# Minibinder mutations against a Eubacteriales LysM domain-containing protein

Target, a LysM domain-containing protein from Eubacteriales: MNFQEYRCRNYVIGNGDTLYSISREYNVPLPLILRLNPFVDIYNLQVGDEICIPVIEGASQDQVSEYVVAEGDSVQTVLDKYAIDMEDLIRNNSLSAMMLLPGIKLNIPNNND

Starting binder: SRKAMREEALELQREFIERKRKKGEYSEKELKKIKSNLNLVIDLIVKRGSTRLFEQLKELFSQ

Predicted complex (target, then binder):
Amino acid sequence: MNFQEYRCRNYVIGNGDTLYSISREYNVPLPLILRLNPFVDIYNLQVGDEICIPVIEGASQDQVSEYVVAEGDSVQTVLDKYAIDMEDLIRNNSLSAMMLLPGIKLNIPNNND
Amino acid sequence: SRKAMREEALELQREFIERKRKKGEYSEKELKKIKSNLNLVIDLIVKRGSTRLFEQLKELFSQ
């Protein structure tokens, strides 16, 4: 079993949030959220409550940089420039973004090799 | 089959590019680049055999 380090992300409960919906949205097991938030009242969750959501170190969404497509760019030049593959682009961008029209913003994952 | 998926994707791409050419939205140079970029998308989708991504590709080409 491969364990990854995680850190607590502070999350402010919004209208319509449940721990279940947050668990699904962030792909975090609900029991883990409960274990890290022992004083949260799951039957009386209030808008504005703060909870800890564990995030995996090095796999967080904060590791994506924005790149504005320039004239002359192609998918291949972007892949080469950032040393990523097509899976990396498709995982982080819409298929329509792959037309690479100048001015479009691409999400570029950090190099993890 | 992966061959049938590629053939359908390429046919849809040809129609998409021709439709964009007729609308005059892009220059021929731009259309060449768009086609080249979309070839890489098709290659990935066919390699994975992903029906989910293939449906998304068909949606893109319908516009």

All structures and outcomes below are model predictions, plausible but untested by experiment.

## 1. N37D+L40V+Q56K

N37D+L40V+Q56K scores far below the starting binder, its parent, and yields no reliable complex. In the parent, N37 on helix 2 hydrogen-bonds to the backbone of target V75 and M99, L40 lies against target V75 and M86, and Q56 only grazes target L95. Aspartate lacks the hydrogen-bond donor of asparagine and valine has less reach than leucine, so either could contribute.

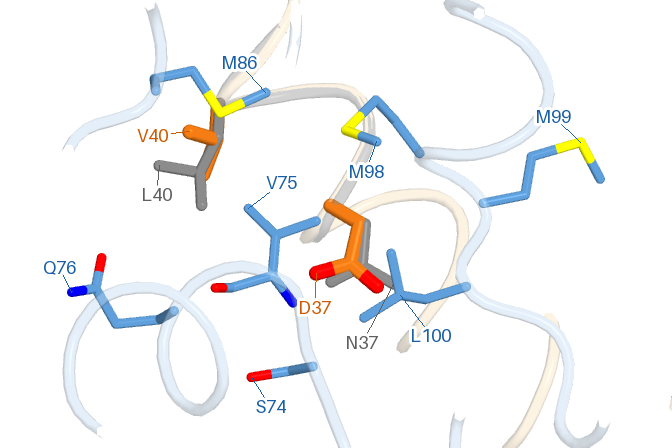
N37D and L40V near target V75, M86 and M99, with old side chains gray, new ones orange and target residues blue. Here and below, any dashes link polar atoms that lie close in one sampled model; the text goes by what most predictions agree on, which may be fewer bonds.

## 2. F16L+N37F+L53I

F16L+N37F+L53I also comes out far behind in the prediction, again without a dependable pose. The parent's F16, on helix 1, contacts target M99, and L53, on helix 3, contacts target I90. Both remain hydrophobic, whereas N37F replaces a backbone-binding amide with a bulky ring. That makes it the likeliest cause, though it is not tested alone.

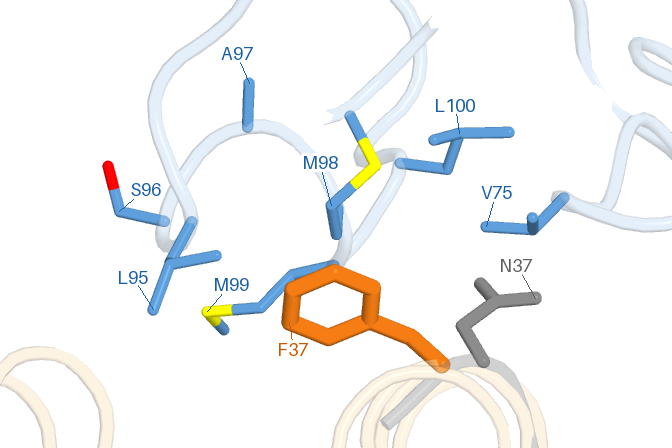
N37F near target V75, M98 and M99.

## 3. L44F

L44F is predicted to bind more tightly and becomes the parent. On helix 2, F44 meets the same target residues as leucine did: M86, E87 and I90. The larger ring probably covers this mostly nonpolar patch more fully. Nearby, binder L38 gains contact with target M99, while V41 loses target M86.

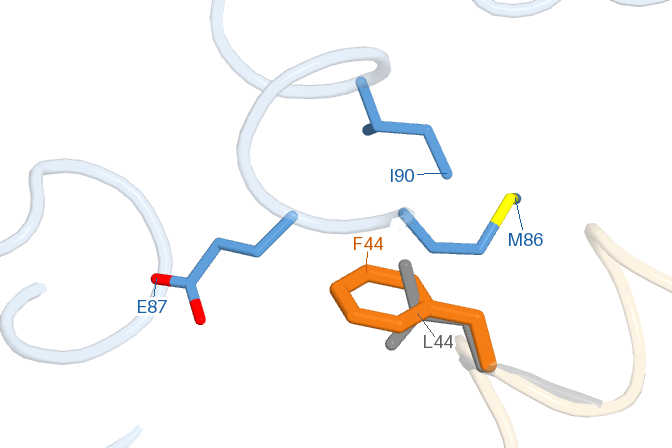
L44F against target M86, E87 and I90.

## 4. T51Q+Q56K+L57Y

T51Q+Q56K+L57Y is inferior to the parent by the score. Of these helix 3 positions, 51 has no lasting target contact and 56 only brushes target L95, before and after mutation. L57 sits against target L95, but tyrosine scarcely reaches it. This lost packing may explain the result, although binder N37 adds a contact with target M99.

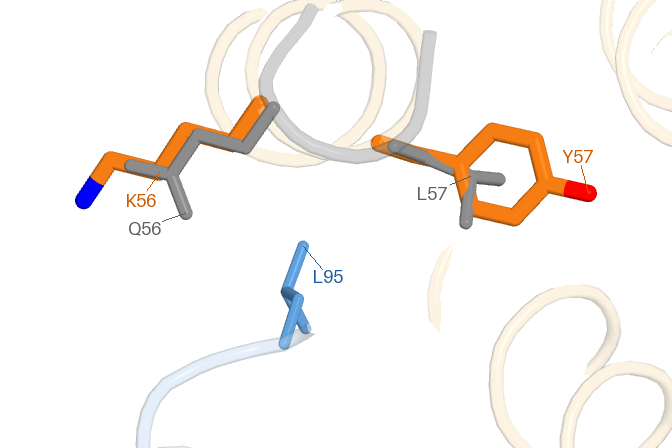
Q56K and L57Y beside target L95.

## 5. Y26F+F44V+S50D

Y26F+F44V+S50D is expected to be a weaker binder. In the loops, F26 keeps the tyrosine's contact with target L101, and position 50 stays unengaged. V44 retains target M86 and I90 but loses E87, while V41 regains target M86. The small valine probably leaves part of the patch under F44 uncovered.

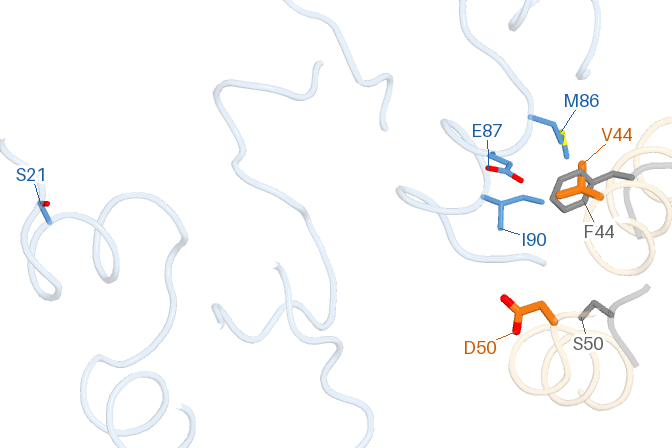
F44V and S50D with target S21, M86, E87 and I90.

## 6. L38F+R52Q+L57K

L38F+R52Q+L57K scores far below the parent. The binder shifts, and F38 on helix 2 extends from target M99 to L95 and M98. Q52 loses the arginine's faint contacts with target G16 and E25. K57 trades packing on target L95 for a hydrogen bond to the backbone of target N93.

Despite some new packing elsewhere, N37 loses its bond to target V75, and L60 leaves target S96. A charge beside target L95 may be disruptive, but the mutations cannot be separated here.

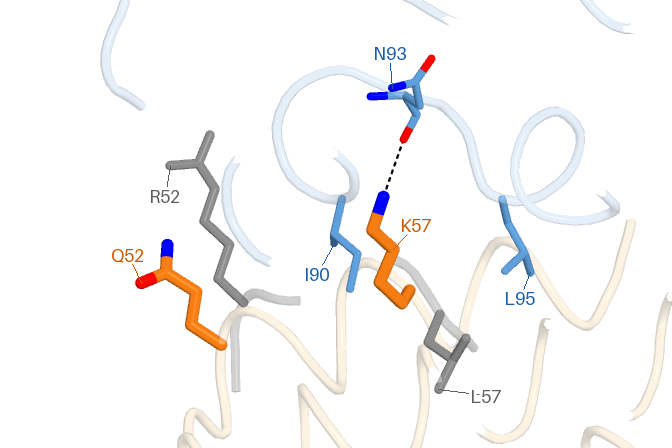
R52Q and L57K near target I90, N93 and L95.

## 7. I34V+V41R+L53Y

I34V+V41R+L53Y falls far behind, and the model finds no convincing pose. All replace hydrophobic contacts in the parent: I34 with target M99 and L101, V41 with target M98, and L53 with target I90. V41R is a plausible cause because it puts a long, charged side chain into a nonpolar part of the interface.

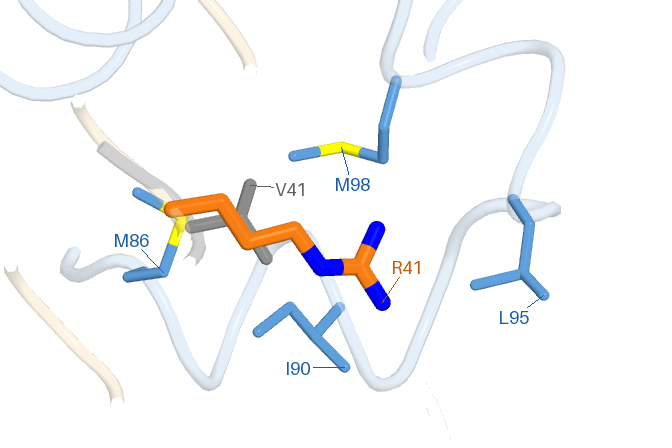
V41R among target M86, I90, L95 and M98.

## 8. R48P+R52Q+L57I

R48P+R52Q+L57I is far inferior by the score. P48 gives up the arginine's salt bridge with target E87, and proline may also distort the end of helix 2. The binder moves, leaving Q52 grazing target L34 and I57 only loosely touching target L95. New contacts, including L53 with target P31, do not compensate. Design 6 also contains R52Q, but neither design isolates it.

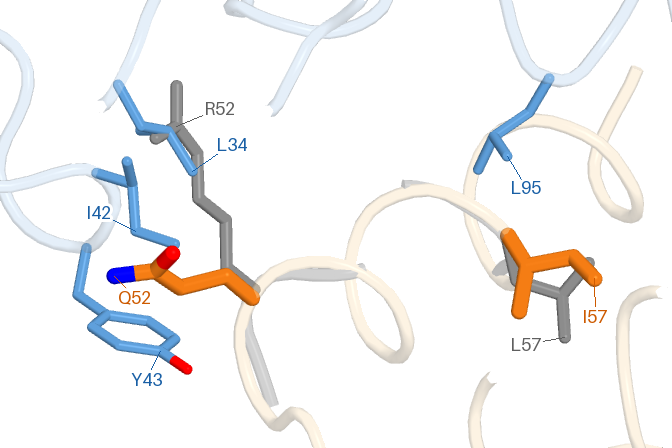
R52Q and L57I with target L34, I42, Y43 and L95.

## 9. K3R+E30Q+L38F

K3R+E30Q+L38F comes out ahead in the prediction and is carried forward, together with L44F. Positions 3 and 30 have no stable target contact before or after. F38 contacts target M98 as well as M99, and aromatic rings generally pair well with methionine.

As the pose adjusts, Y26 reaches target M99, K33 meets target S74, and N37 adds a hydrogen bond to the backbone of target M98, while I34 loses target L101. L38F offers the most direct explanation, although the other mutations may contribute. Its presence here suggests that R52Q or L57K accounts for the decline in design 6.

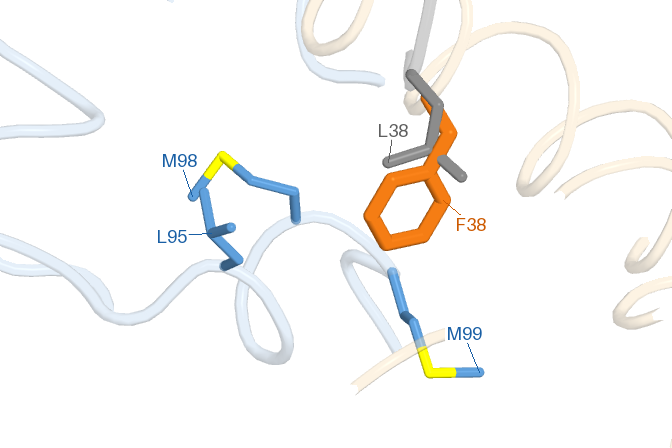
L38F beside target L95, M98 and M99.

## 10. L60I

L60I scores about level with the parent and is not adopted. Isoleucine preserves the helix 3 contacts with target L95 and S96, so either isomer appears adequate. F16 and L57 lose their packing on target M99 and L95, respectively, and N37 loses its bond to target M99. Such losses evidently need not lower the score.

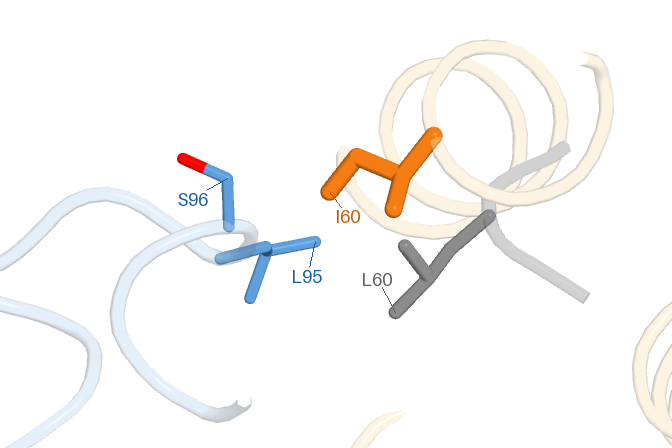
L60I next to target L95 and S96.

## 11. V41L+F44Y+L57I

V41L+F44Y+L57I is predicted to bind more weakly. L41 reaches target M86 and L95 in addition to M98, Y44 keeps the partners of F44, and I57 again slips away from target L95. Binder F16 and K33 lose packing, and N37 loses its bond to target M98. Crowding at 41, the added hydroxyl at 44 or looser packing at 57 could each outweigh the extra contacts.

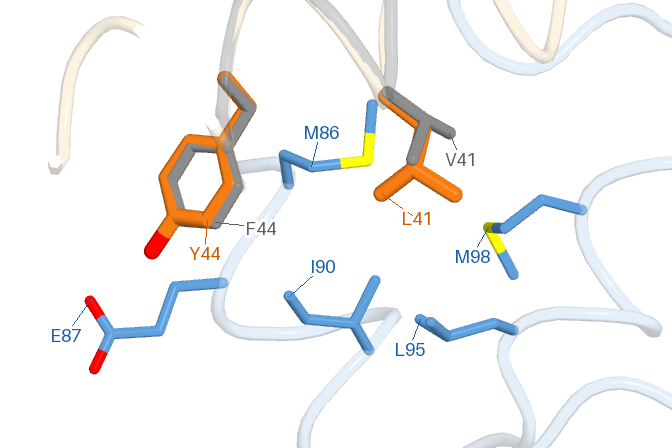
V41L and F44Y among target M86, E87, I90, L95 and M98.

## 12. L40T

L40T is inferior by the score. The parent's L40 spans target V75, Q76 and M86, whereas threonine reaches only V75. Binder I34 recovers target L101, but F16 and K33 lose packing and N37 loses its bond to target M98. This single mutation suggests that a short, polar side chain cannot fill the space leucine occupies.

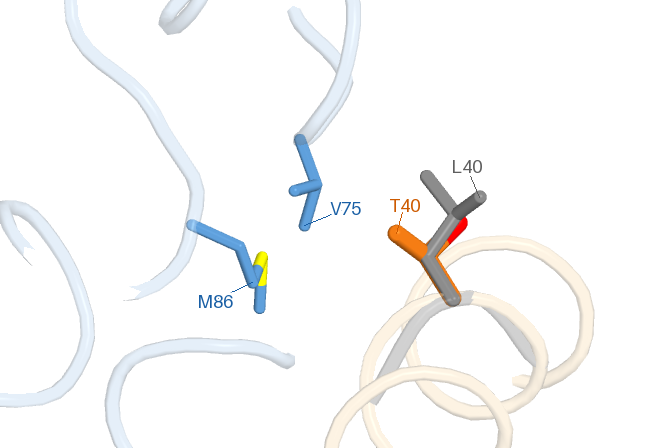
L40T near target V75 and M86.

## 13. L53Y

L53Y leaves the score essentially unchanged, and the parent is retained. Tyrosine rests on target I90 just as leucine does, so the site appears to have room for a ring without rewarding it. This points toward V41R or I34V as the problem in design 7, although that design has a different parent.

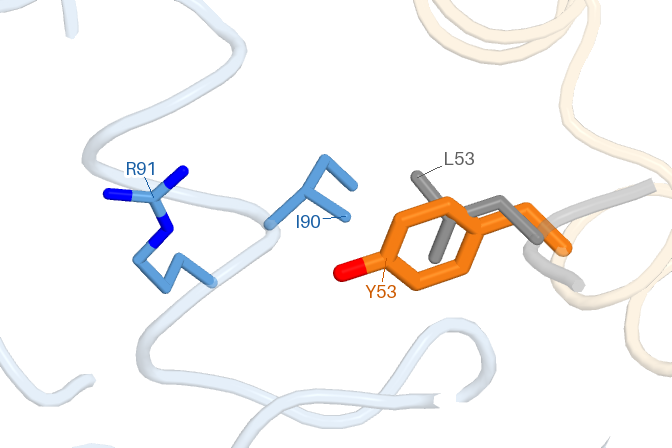
L53Y beside target I90 and R91.

## 14. Y26F+Q30M+R48N

Y26F+Q30M+R48N is on a par with the parent in the prediction and does not replace it. F26 maintains contact with target M99 and L101, suggesting that the hydroxyl is dispensable. M30 gains target P102, while F16 loses target M99. N48 forfeits both the salt bridge with target E87 and packing on target E25. Either these arginine contacts add little, or the new methionine offsets their loss.

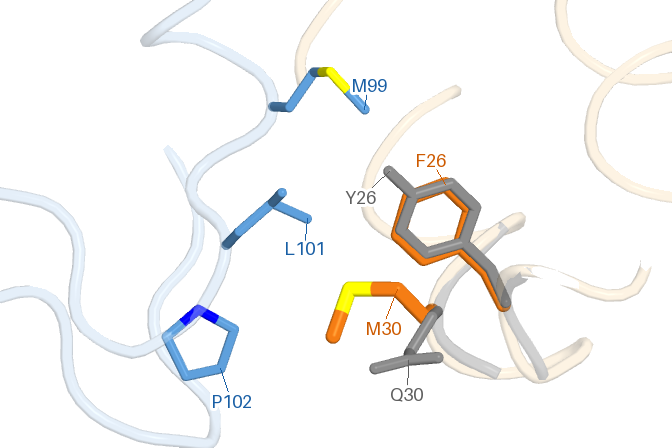
Y26F and Q30M near target M99, L101 and P102.

## 15. L40F+F44L+L60H

L40F+F44L+L60H is expected to be a weaker binder than the parent. F40 adds target L79 to the leucine's partners, L44 no longer reaches target E87, and H60 exchanges target L95 for M99 while keeping S96. The pose shifts and N37 loses its bond to target M99. Reversing the favorable L44F mutation probably contributes, which leaves the effects of F40 and H60 unresolved.

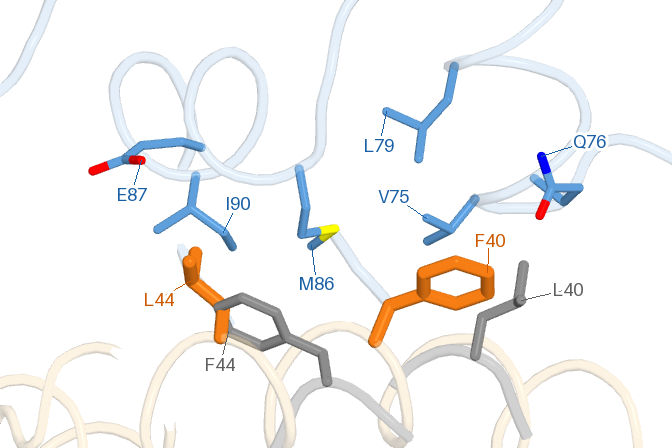
L40F and F44L with target V75, Q76, L79, M86, E87 and I90.

## 16. I34M+F44H+R48Y

I34M+F44H+R48Y scores below the parent. M34 keeps target M99, and H44 keeps target M86, E87 and I90. Y48 only skims target E87, with no salt bridge, and both F16 and Y26 lose target M99. Because design 14 tolerates the loss of R48, the more polar ring at 44 is a reasonable suspect, though its contacts alone do not show why.

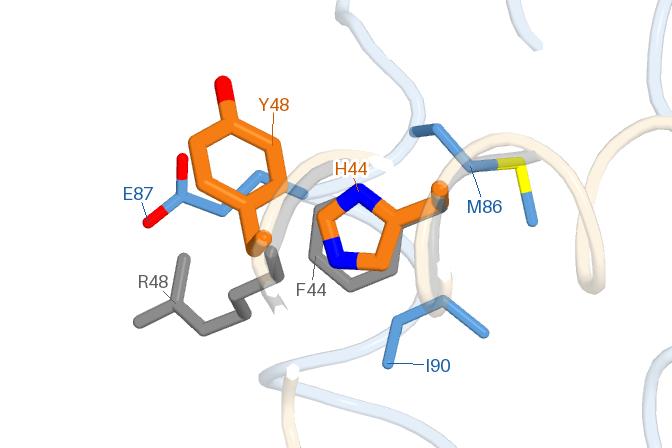
F44H and R48Y near target M86, E87 and I90.

## Final design and target preferences

The best design overall is design 9, which carries K3R+E30Q+L38F+L44F. It scores far above the starting binder and has a confidently modelled interface.

Final sequence: SRRAMREEALELQREFIERKRKKGEYSEKQLKKIKSNFNLVIDFIVKRGSTRLFEQLKELFSQ

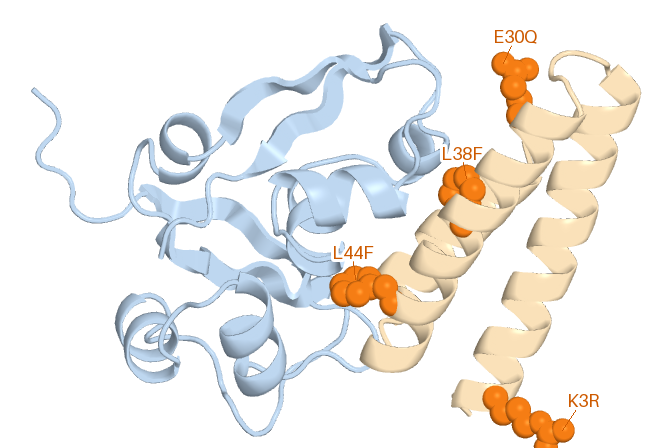
The final complex, with the target pale blue, the binder pale orange and side chains that differ from the start as orange spheres.

The predictions favor a largely hydrophobic helix 2 face around a polar anchor, N37, whose amide bonds to the backbone of target V75, M98 and M99. Phenylalanine is preferred at 44, over target M86, E87 and I90, and probably at 38, against target M98 and M99. Position 40 suits leucine, spanning target V75, Q76 and M86, while 41 appears to suit a compact valine against target M98.

On helix 3, the predictions support leucine at 57 against target L95, and accept leucine or tyrosine at 53 and leucine or isoleucine at 60. Binder F16, I34 and an aromatic residue at 26 cover target M99, with 26 also reaching target L101. K33 bonds to the backbone of target D73 and L100. R48 and R52 form salt bridges with target E87 and E25, respectively, although R48 may be replaceable.

The clearest substitution to avoid is threonine at 40. On evidence from combined mutations only, the predictions also disfavor replacing N37, F44 or L57, placing a charge at 41, and introducing proline at 48 or glutamine at 52.